Antibody substitutions against the core-binding domain of XerA

The target was the core-binding domain of XerA, a tyrosine recombinase from Pyrococcus horikoshii. The site was a largely helical surface and an adjoining loop, with many charged side chains around a few hydrophobic patches.

Target sequence: IVNSDILEEFATYLELEGKSKNTIRMYTYYLSKFFEEGYSPTARDALKFLAKLRKSGYSIRSLNLVIQALKSYFKFEG

Starting antibody Fv: VH: QVQLVQSGAEVKKPGASVKVSCKAFGYTDTGSEIHWVRQAPGQGLEWVGWIDNDPSDTRYAQKFQGRVTMTRDTSISTAYMELSRLRSDDTAVYYCAREEFDEDELKMSWGQGTMVTVSS VL: DIQMTQSPSSVSASVGDRVTIACQASQYIYLNLNWYQQRPGKAPQLLIYAAENLESGVPSRFSGSGSGTDFTLTINSLQPEDFATYYCQQMGSSRWTFGGGTKLEIK

Folding the sequences together gives this model.
């Protein structure tokens, strides 16, 4: 189950960085999926998640969105 | 723009199984998730589970775990939901819904529904 | 799972009225909320996605608002064809959940 507080804090962080509503929605959507799959916010688990999505038929262009979401989250955490 | 066409109505006896199909038209590629949702007469919408693209990954609502199997055959753009050990309270319209990620947008379409009636 | 609390369960209104329907999520979902219209005997039809965006072909008298946990569907200037049941649905989790529905009756 996704930590509701951390996603709200992340969304606020993204708003302060000037991200669009659609970008924030997509980033929070994919971070939610990431945590639901049981991944930890590490580079190793990020690669596992991206590999999983690639197997699911995500294009490289779509995966770039997810990569940006994960990178943004890593920055958010510090 | 994707149309989902489901198989026809089914009448089953308690203890039997039913397999509902959901075929996609409109030429979207294989990168999609298929959700199944049911609605008993006079009731609200209830999520049954979902299946990922090929190779498939599945998640089922706890209530259906052990009785439902979701599969898909991407060569004919068709997903299936099989529900076993049917009970009278499984009587419902079963919908498939397709969630597709297309660049930076999620797209959604629904099938027309399949009535499954379970009666002794 | 994320619980969706939808209110009211039913409402009676006249043509031309403004109707609001509320939906509350038990967990933060940002804008990952859809609204559906379901006419008797028909499949649900997507009305609003991402909390506030009208699906193609949906009349502008429908609008959605809200973020996080609290969401509202508004119908301005209610029309006879708006008689239906409305459901909210969260997509903040891969495990979808729906509100209990609001049956809109036109007087």
């Amino acid at each position: 189950i996704v930590n509701s507080d951390i996603l709200e804090e992340f969304a606020t962080y993204l708003e302060l960085e000037g991200k669009s509503k659609n970008t924030i929605r997509m980033y929070t959507y994919y971070l939610s999926k990431f945590f639901e799959e049981g991944y930890s916010p590490t580079a190793r688990d990020a690669l596992k998640f991206l590999a999983k999505l690639r197997k699911s038929g995500y294009s490289i262009r779509s995966l770039n969105l997810v990569i940006q979401a994960l990178k943004s989250y890593f920055k958010f955490e510090g | 723009q994707v149309q989902l066409v489901q198989s026809g109505a089914e009448v089953k006896k308690p203890g039997a199984s039913v397999k509902v199909s959901c075929k996609a038209f409109g030429y979207t590629d294989t990168g999609s998730e298929i959700h199944w949702v049911r609605q008993a007469p006079g009731q609200g919408l209830e999520w049954v589970g979902w299946i990922d693209n090929d190779p498939s990954d599945t998640r089922y609502a706890q209530k259906f775990q052990g009785r439902v199997t979701m599969t898909r055959d991407t060569s004919i753009s068709t997903a299936y939901m099989e529900l076993s050990r049917l009970r009278s309270d499984d009587t419902a319209v079963y919908y498939c819904a397709r969630e597709e990620f297309d660049e930076d947008e999620l797209k959604m379409s629904w099938g027309q529904g399949t009535m499954v009636t379970v009666s002794s | 799972d994320i619980q969706m609390t939808q209110s009211p369960s039913s409402v009676s209104a006249s043509v031309g009225d403004r109707v609001t329907i509320a939906c509350q999520a038990s967990q933060y979902i940002y804008l990952n909320l859809n609204w559906y219209q379901q006419r008797p005997g028909k499949a649900p039809q997507l009305l609003i996605y991402a909390a506030e965006n009208l699906e193609s072909g949906v009349p502008s008298r429908f609008s959605g608002s809200g973020s996080g946990t609290d969401f509202t569907l508004t119908i301005n200037s209610l029309q006879p064809e708006d008689f239906a049941t409305y459901y909210c649905q969260q997509m903040g989790s891969s495990r979808w959940t729906f509100g209990g529905g609001t049956k809109l009756e036109i007087k």

All structures and outcomes here were predicted by a model, and none was tested experimentally. Numbering is sequential along each chain.

In the starting design, the light chain lay along target residues from Ser4 to Glu36. The heavy chain covered target Met26 and Tyr29 and formed salt bridges with target Lys33, Glu37, Lys52 and Arg61.

1. Heavy-chain Ser32 to Asn and Glu99 to Gln made the antibody less likely to bind, by the model. Position 32 had no stable target contact either way, while Gln99 lost the glutamate's hydrogen bond to target Tyr29. The salt bridge from heavy-chain Arg59 to target Glu37 also disappeared, and the start remained the running best.

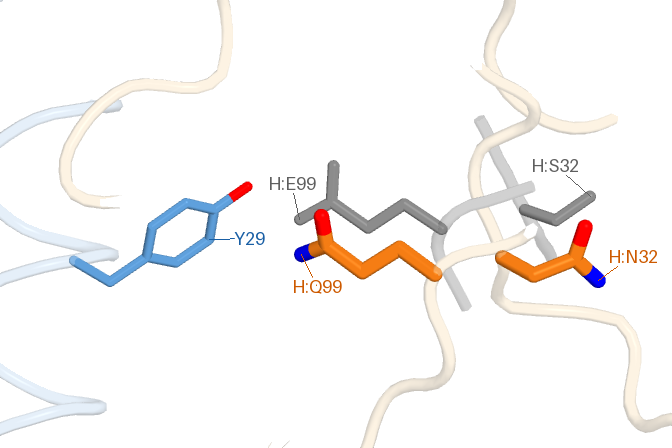
Heavy-chain Glu99 to Gln and Ser32 to Asn with target Tyr29, showing old side chains in gray, new ones in orange and target residues in blue. Here and below, any dashes link polar atoms that lie close in one sampled model; some don't hold up in repeat predictions, and the text doesn't count them.

2. With heavy-chain Glu99 to Ile and Leu106 to Asp, the model rated binding less likely. Ile99 could not hydrogen-bond to target Tyr29, and position 106 traded packing against target Met26 and Tyr29 for a salt bridge to target Arg25. The new charge pair may not have repaid the lost hydrophobic contact.

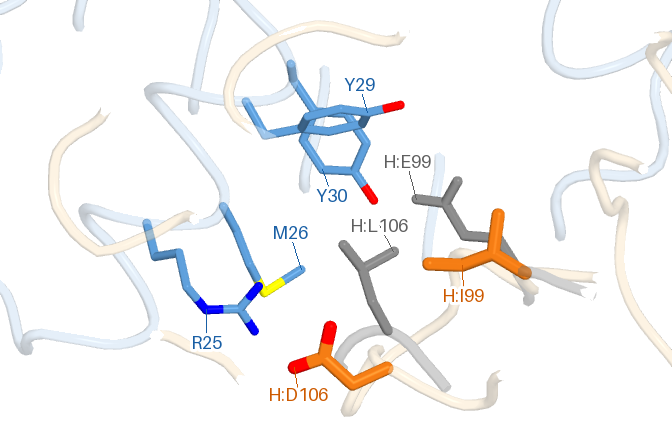
Heavy-chain Leu106 to Asp and Glu99 to Ile with target Arg25, Met26, Tyr29 and Tyr30.

3. Heavy-chain Glu33 to Tyr and Phe101 to Met gave a variant predicted to be slightly more likely to bind, which became the running best. Tyr33 replaced a salt bridge to target Lys33 with a hydrogen bond and packing, as an aromatic ring can lie along lysine's carbon chain. Met101 kept contact with target Met26 and Tyr30 but gave up Ser62 and Leu65.

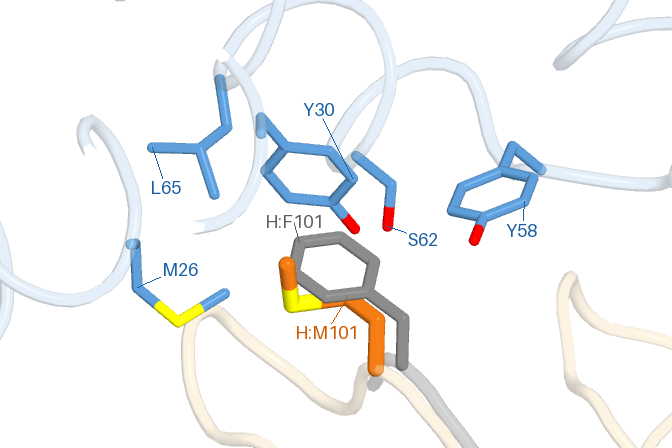
Heavy-chain Phe101 to Met with target Met26, Tyr30, Tyr58, Ser62 and Leu65.

4. Heavy-chain Thr30 to Ser and Asp52 to His lowered the modelled likelihood of binding. Position 30 stayed peripheral, while His52 exchanged a hydrogen bond to target Ser56 for bonding and packing with target Tyr58. Heavy-chain Tyr33 lost its hydrogen bond to target Lys33, suggesting that the larger ring disturbed its neighbors.

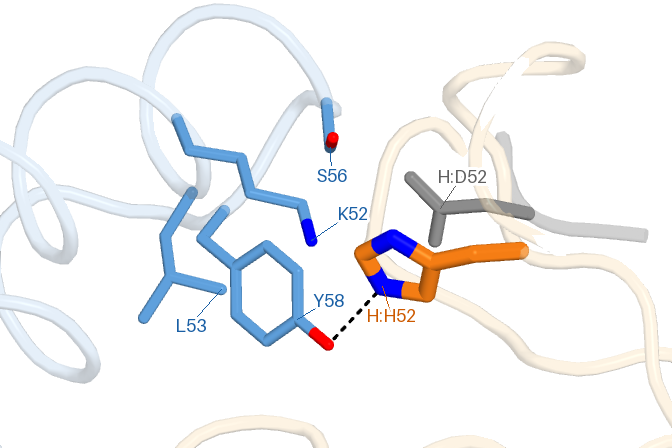
Heavy-chain Asp52 to His with target Lys52, Leu53, Ser56 and Tyr58.

5. After light-chain Asn32 to Glu and Ala50 to Trp, binding was far less likely by the model, which could no longer place the antibody reliably. Ala50 had rested against target Arg25, with Asn32 close by. Larger side chains may have crowded that helix, although no dependable contacts were available to confirm it.

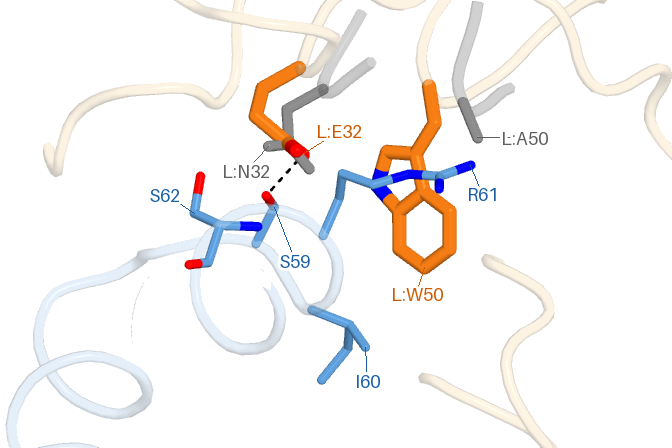
Light-chain Asn32 to Glu and Ala50 to Trp, with the old binder laid onto the new pose, beside target Ser59, Ile60, Arg61 and Ser62.

6. The model judged heavy-chain Glu105 to Asp with light-chain Gly92 to Leu more likely to bind, and both were carried forward. Leu92, in CDR-L3, kept the backbone hydrogen bond to target Ser32 and added packing against target Leu7, Thr28 and Ser32. Asp105 only grazed target Asn22 and Arg25, so the likelier contributor was leucine covering surface that glycine could not reach.

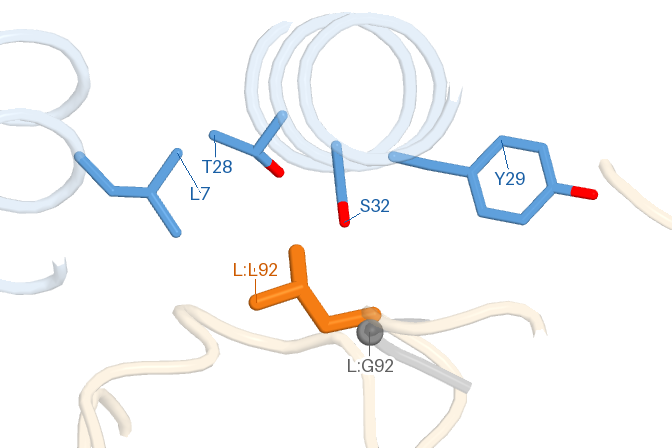
Light-chain Gly92 to Leu with target Leu7, Thr28, Tyr29 and Ser32.

7. Heavy-chain Asp52 to Gly and light-chain Leu92 to Gly left the antibody less likely to bind in the prediction. Gly52 lost a salt bridge to target Lys52 and a hydrogen bond to target Ser56, while Gly92 kept only its backbone bond. New salt bridges elsewhere apparently did not compensate.

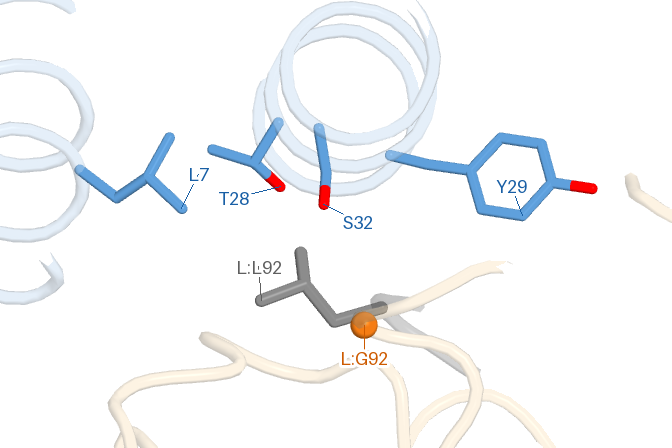
Light-chain Leu92 to Gly with target Leu7, Thr28, Tyr29 and Ser32.

8. Heavy-chain Asp54 to Trp and Glu99 to Trp reduced the predicted chance of binding. Trp54 lay against target Lys52 and Lys55 but gave up the salt bridge to Lys55. Trp99 still touched target Tyr29, without the hydrogen bond. The two bulky rings may also have displaced neighbors, since heavy-chain Asp52 lost its bond to target Ser56.

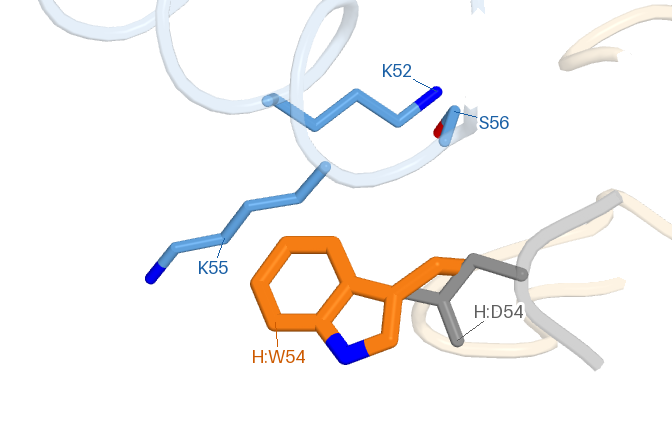
Heavy-chain Asp54 to Trp with target Lys52, Lys55 and Ser56.

9. Combining heavy-chain Glu99 to Gln with light-chain Leu92 to Gly made binding slightly less likely, by the model. Gln99 only brushed target Tyr29, and the leucine's packing against target Leu7, Thr28 and Ser32 vanished. As in variant 7, this suggested a useful role for Leu92 without isolating it.

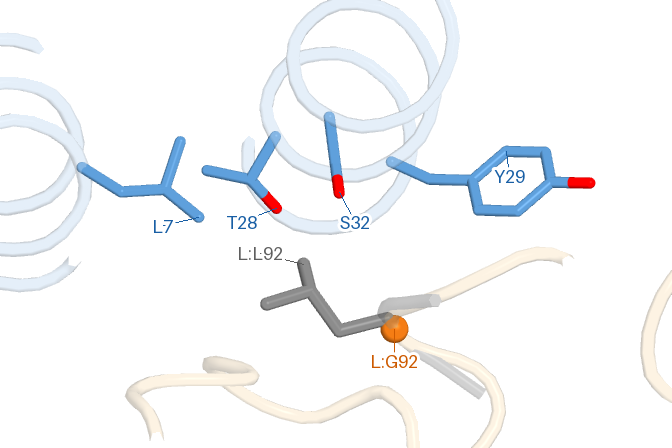
Light-chain Leu92 to Gly beside target Leu7, Thr28, Tyr29 and Ser32.

10. With heavy-chain Asn53 to Ser and Glu99 to Leu, predicted binding was about as likely as before, and neither was kept. Ser53 reproduced the asparagine's packing and its hydrogen bond to the backbone of target Ser56. Leu99 lost the bond to target Tyr29, which suggested that this bond was dispensable.

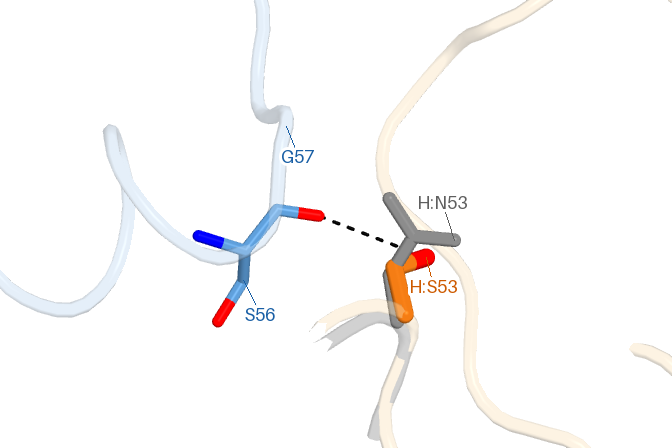
Heavy-chain Asn53 to Ser with target Ser56 and Gly57.

11. Heavy-chain Arg59 to Tyr and light-chain Asn32 to Asp produced a variant far less likely to bind, by the model, with no trustworthy pose. Arg59 had formed a salt bridge with target Glu37, and Asn32 a hydrogen bond with target Thr28. Tyrosine removed a positive charge and aspartate added a negative one, and either could have been responsible.

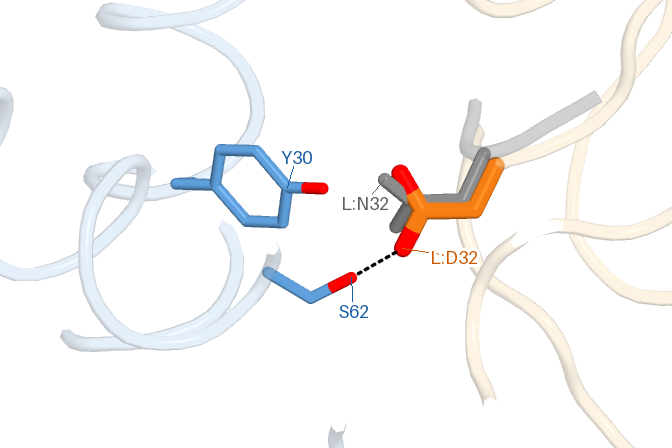
Light-chain Asn32 to Asp, with the old binder laid onto the new pose, beside target Tyr30 and Ser62.

12. Heavy-chain Thr30 to Gln and light-chain Leu31 to Met left the modelled chance of binding essentially unchanged, so the running best stood. Position 30 still only skimmed target Gly57. Met31 kept the packing against target Lys21 but lost that against Arg25, so another flexible hydrophobic side chain seemed acceptable there.

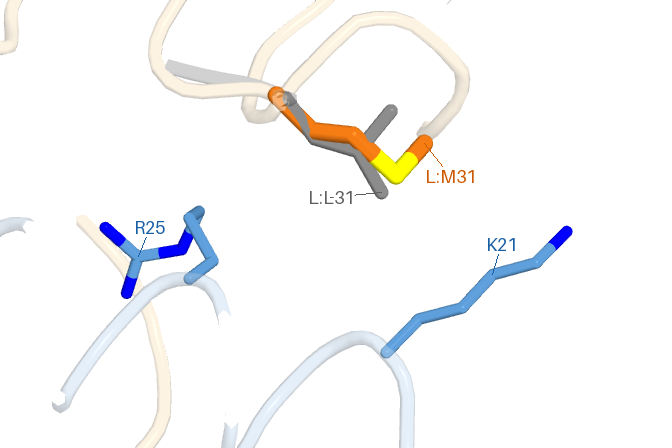
Light-chain Leu31 to Met with target Lys21 and Arg25.

13. For heavy-chain Asp52 to Ala and Thr58 to Ile, the model found binding about equally likely, and the pair was set aside. Ala52 lost the polar contacts with target Lys52 and Ser56, while position 58 stayed off the interface. New hydrogen bonds from the heavy-chain backbone to target Ser56 may have compensated.

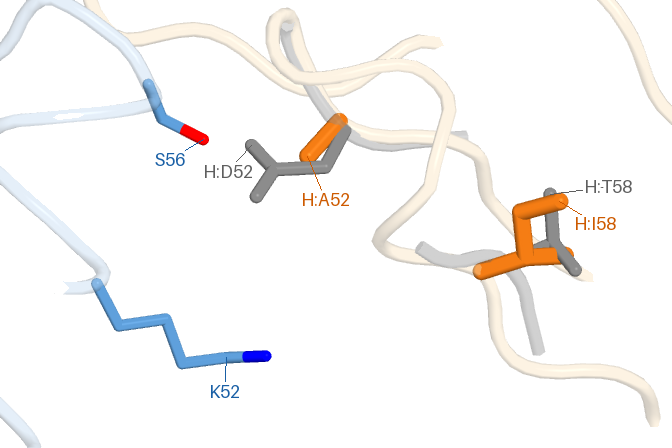
Heavy-chain Asp52 to Ala and Thr58 to Ile with target Lys52 and Ser56.

14. Heavy-chain Asn53 to Gln and light-chain Met91 to Ile made no real difference to the predicted likelihood of binding and were not retained. The longer Gln53 lost its hydrogen bond and packing at target Ser56, and position 91 stayed marginal. A new salt bridge from heavy-chain Asp105 to target Arg25 possibly offset the loss.

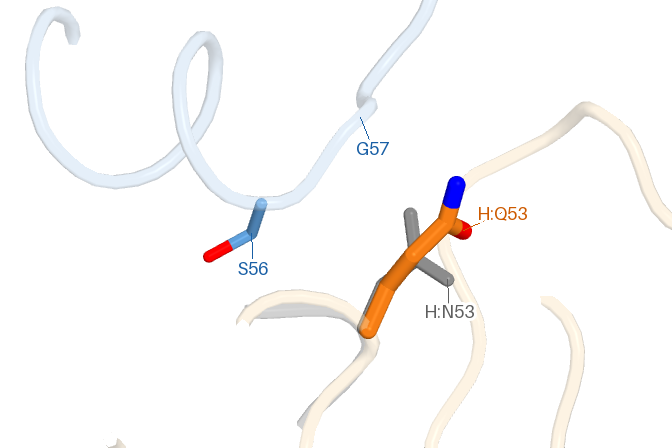
Heavy-chain Asn53 to Gln with target Ser56 and Gly57.

15. Pairing heavy-chain Glu99 to Gln with light-chain Met91 to Ile made binding slightly more likely, by the model, and this became the running best. Gln99 kept the hydrogen bond to target Tyr29 without the packing, and Ile91 hardly reached that residue. Heavy-chain Tyr33 gained a hydrogen bond and packing with target Tyr58. Both substitutions had appeared in variants that brought no gain, and their own contacts did not explain this one.

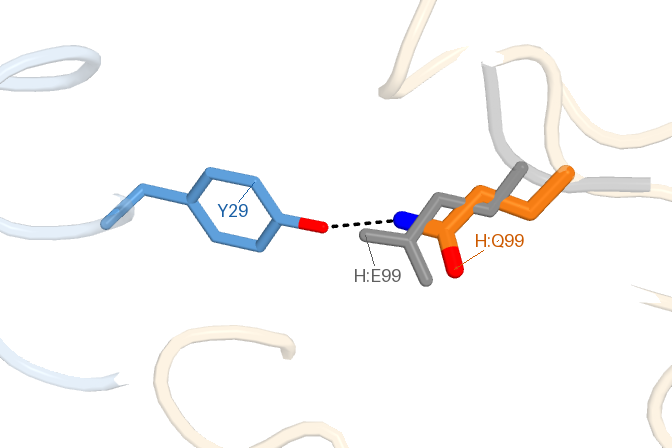
Heavy-chain Glu99 to Gln with target Tyr29.

16. A variant with heavy-chain Asp52 to Ser and Asp102 to Thr was predicted to be about as likely to bind, and was not adopted. Ser52 still lay against target Ser56 but lost the hydrogen bond, and Thr102 gave up bonds to target Ser59 and Ser62. These polar contacts seemed replaceable, perhaps by the new bonds that other CDR-H2 residues made to target Ser56.

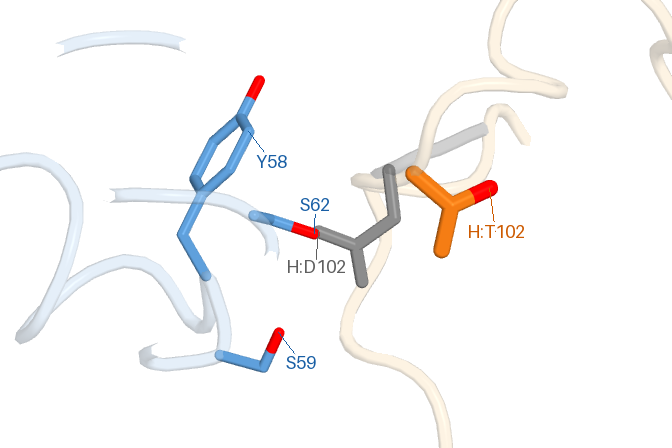
Heavy-chain Asp102 to Thr with target Tyr58, Ser59 and Ser62.

17. Heavy-chain Tyr33 to Glu and Met101 to Phe, the reverse of variant 3, left the modelled likelihood of binding level, so the running best stayed. Glu33 regained its salt bridge to target Lys33 but lost contact with target Tyr58, while Phe101 packed against target Tyr58 and Ser62. The earlier small advantage apparently depended on the surrounding sequence.

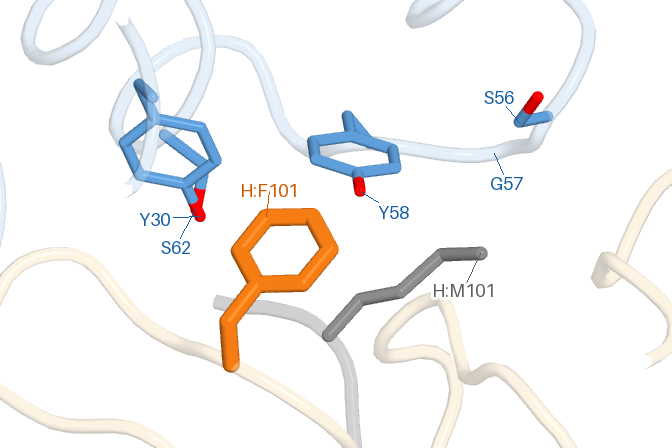
Heavy-chain Met101 to Phe with target Tyr30, Ser56, Gly57, Tyr58 and Ser62.

18. With heavy-chain Arg59 to Trp and light-chain Leu31 to Gln, the model considered binding far less likely and found no reliable arrangement. Tryptophan could not replace the salt bridge to target Glu37, and glutamine put a polar group where leucine had packed against target Lys21. Variant 11 had also removed Arg59, which pointed toward that residue without proving it responsible.

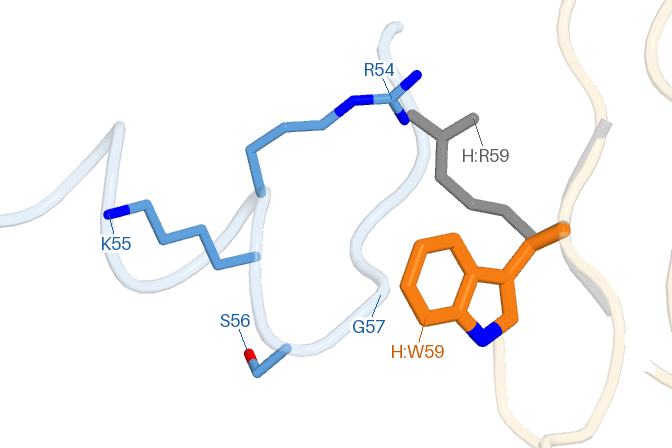
Heavy-chain Arg59 to Trp, with the old binder laid onto the new pose, beside target Arg54, Lys55, Ser56 and Gly57.

19. Heavy-chain Thr58 to Ile and Met101 to Val scarcely moved the predicted chance of binding, and neither was carried forward. Position 58 again made no lasting contact. Val101 kept the packing against target Tyr58 but not Ser56, suggesting that a smaller hydrophobic side chain sufficed.

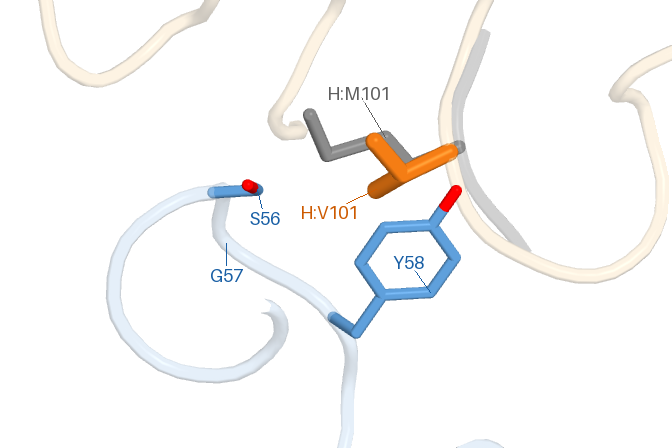
Heavy-chain Met101 to Val with target Ser56, Gly57 and Tyr58.

The overall best was variant 15, which had a confidently predicted interface and was far more likely to bind than the start, by the model. It carried heavy-chain Tyr33, Gln99, Met101 and Asp105, with light-chain Ile91 and Leu92.

Final sequence: VH: QVQLVQSGAEVKKPGASVKVSCKAFGYTDTGSYIHWVRQAPGQGLEWVGWIDNDPSDTRYAQKFQGRVTMTRDTSISTAYMELSRLRSDDTAVYYCARQEMDEDDLKMSWGQGTMVTVSS VL: DIQMTQSPSSVSASVGDRVTIACQASQYIYLNLNWYQQRPGKAPQLLIYAAENLESGVPSRFSGSGSGTDFTLTINSLQPEDFATYYCQQILSSRWTFGGGTKLEIK

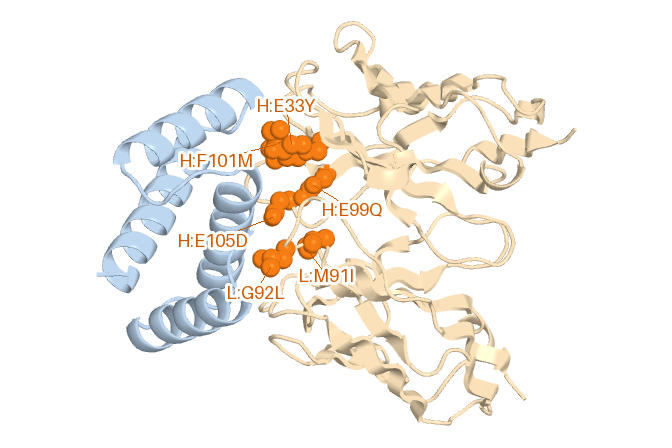
The whole final complex, with the target in pale blue, the binder in pale orange and side chains that differ from the start as orange spheres.

Because substitutions came in pairs, the preferences at single positions were inferred. In the light chain, the predictions favored leucine at 92 against target Leu7, Thr28 and Ser32. Near target Lys21, Arg25 and Thr28, they favored a hydrophobic residue at light-chain 31, neutral asparagine at 32 and a small residue at 50. Light-chain Tyr28, Tyr30, Glu52, Ser93 and Ser94 also supported the interface but were never varied.

In the heavy chain, the predictions favored arginine at 59 opposite target Glu37, and aspartate at 54 opposite target Lys55. Heavy-chain 33 accepted tyrosine or glutamate, 52 accepted aspartate, alanine or serine, and 101 accepted several hydrophobic residues, while results at 99 depended on the accompanying substitution. The changes to avoid, by the model, were aromatics at heavy-chain 59, acids at light-chain 32, bulk at light-chain 50 and glutamine at light-chain 31, followed by glycine at light-chain 92.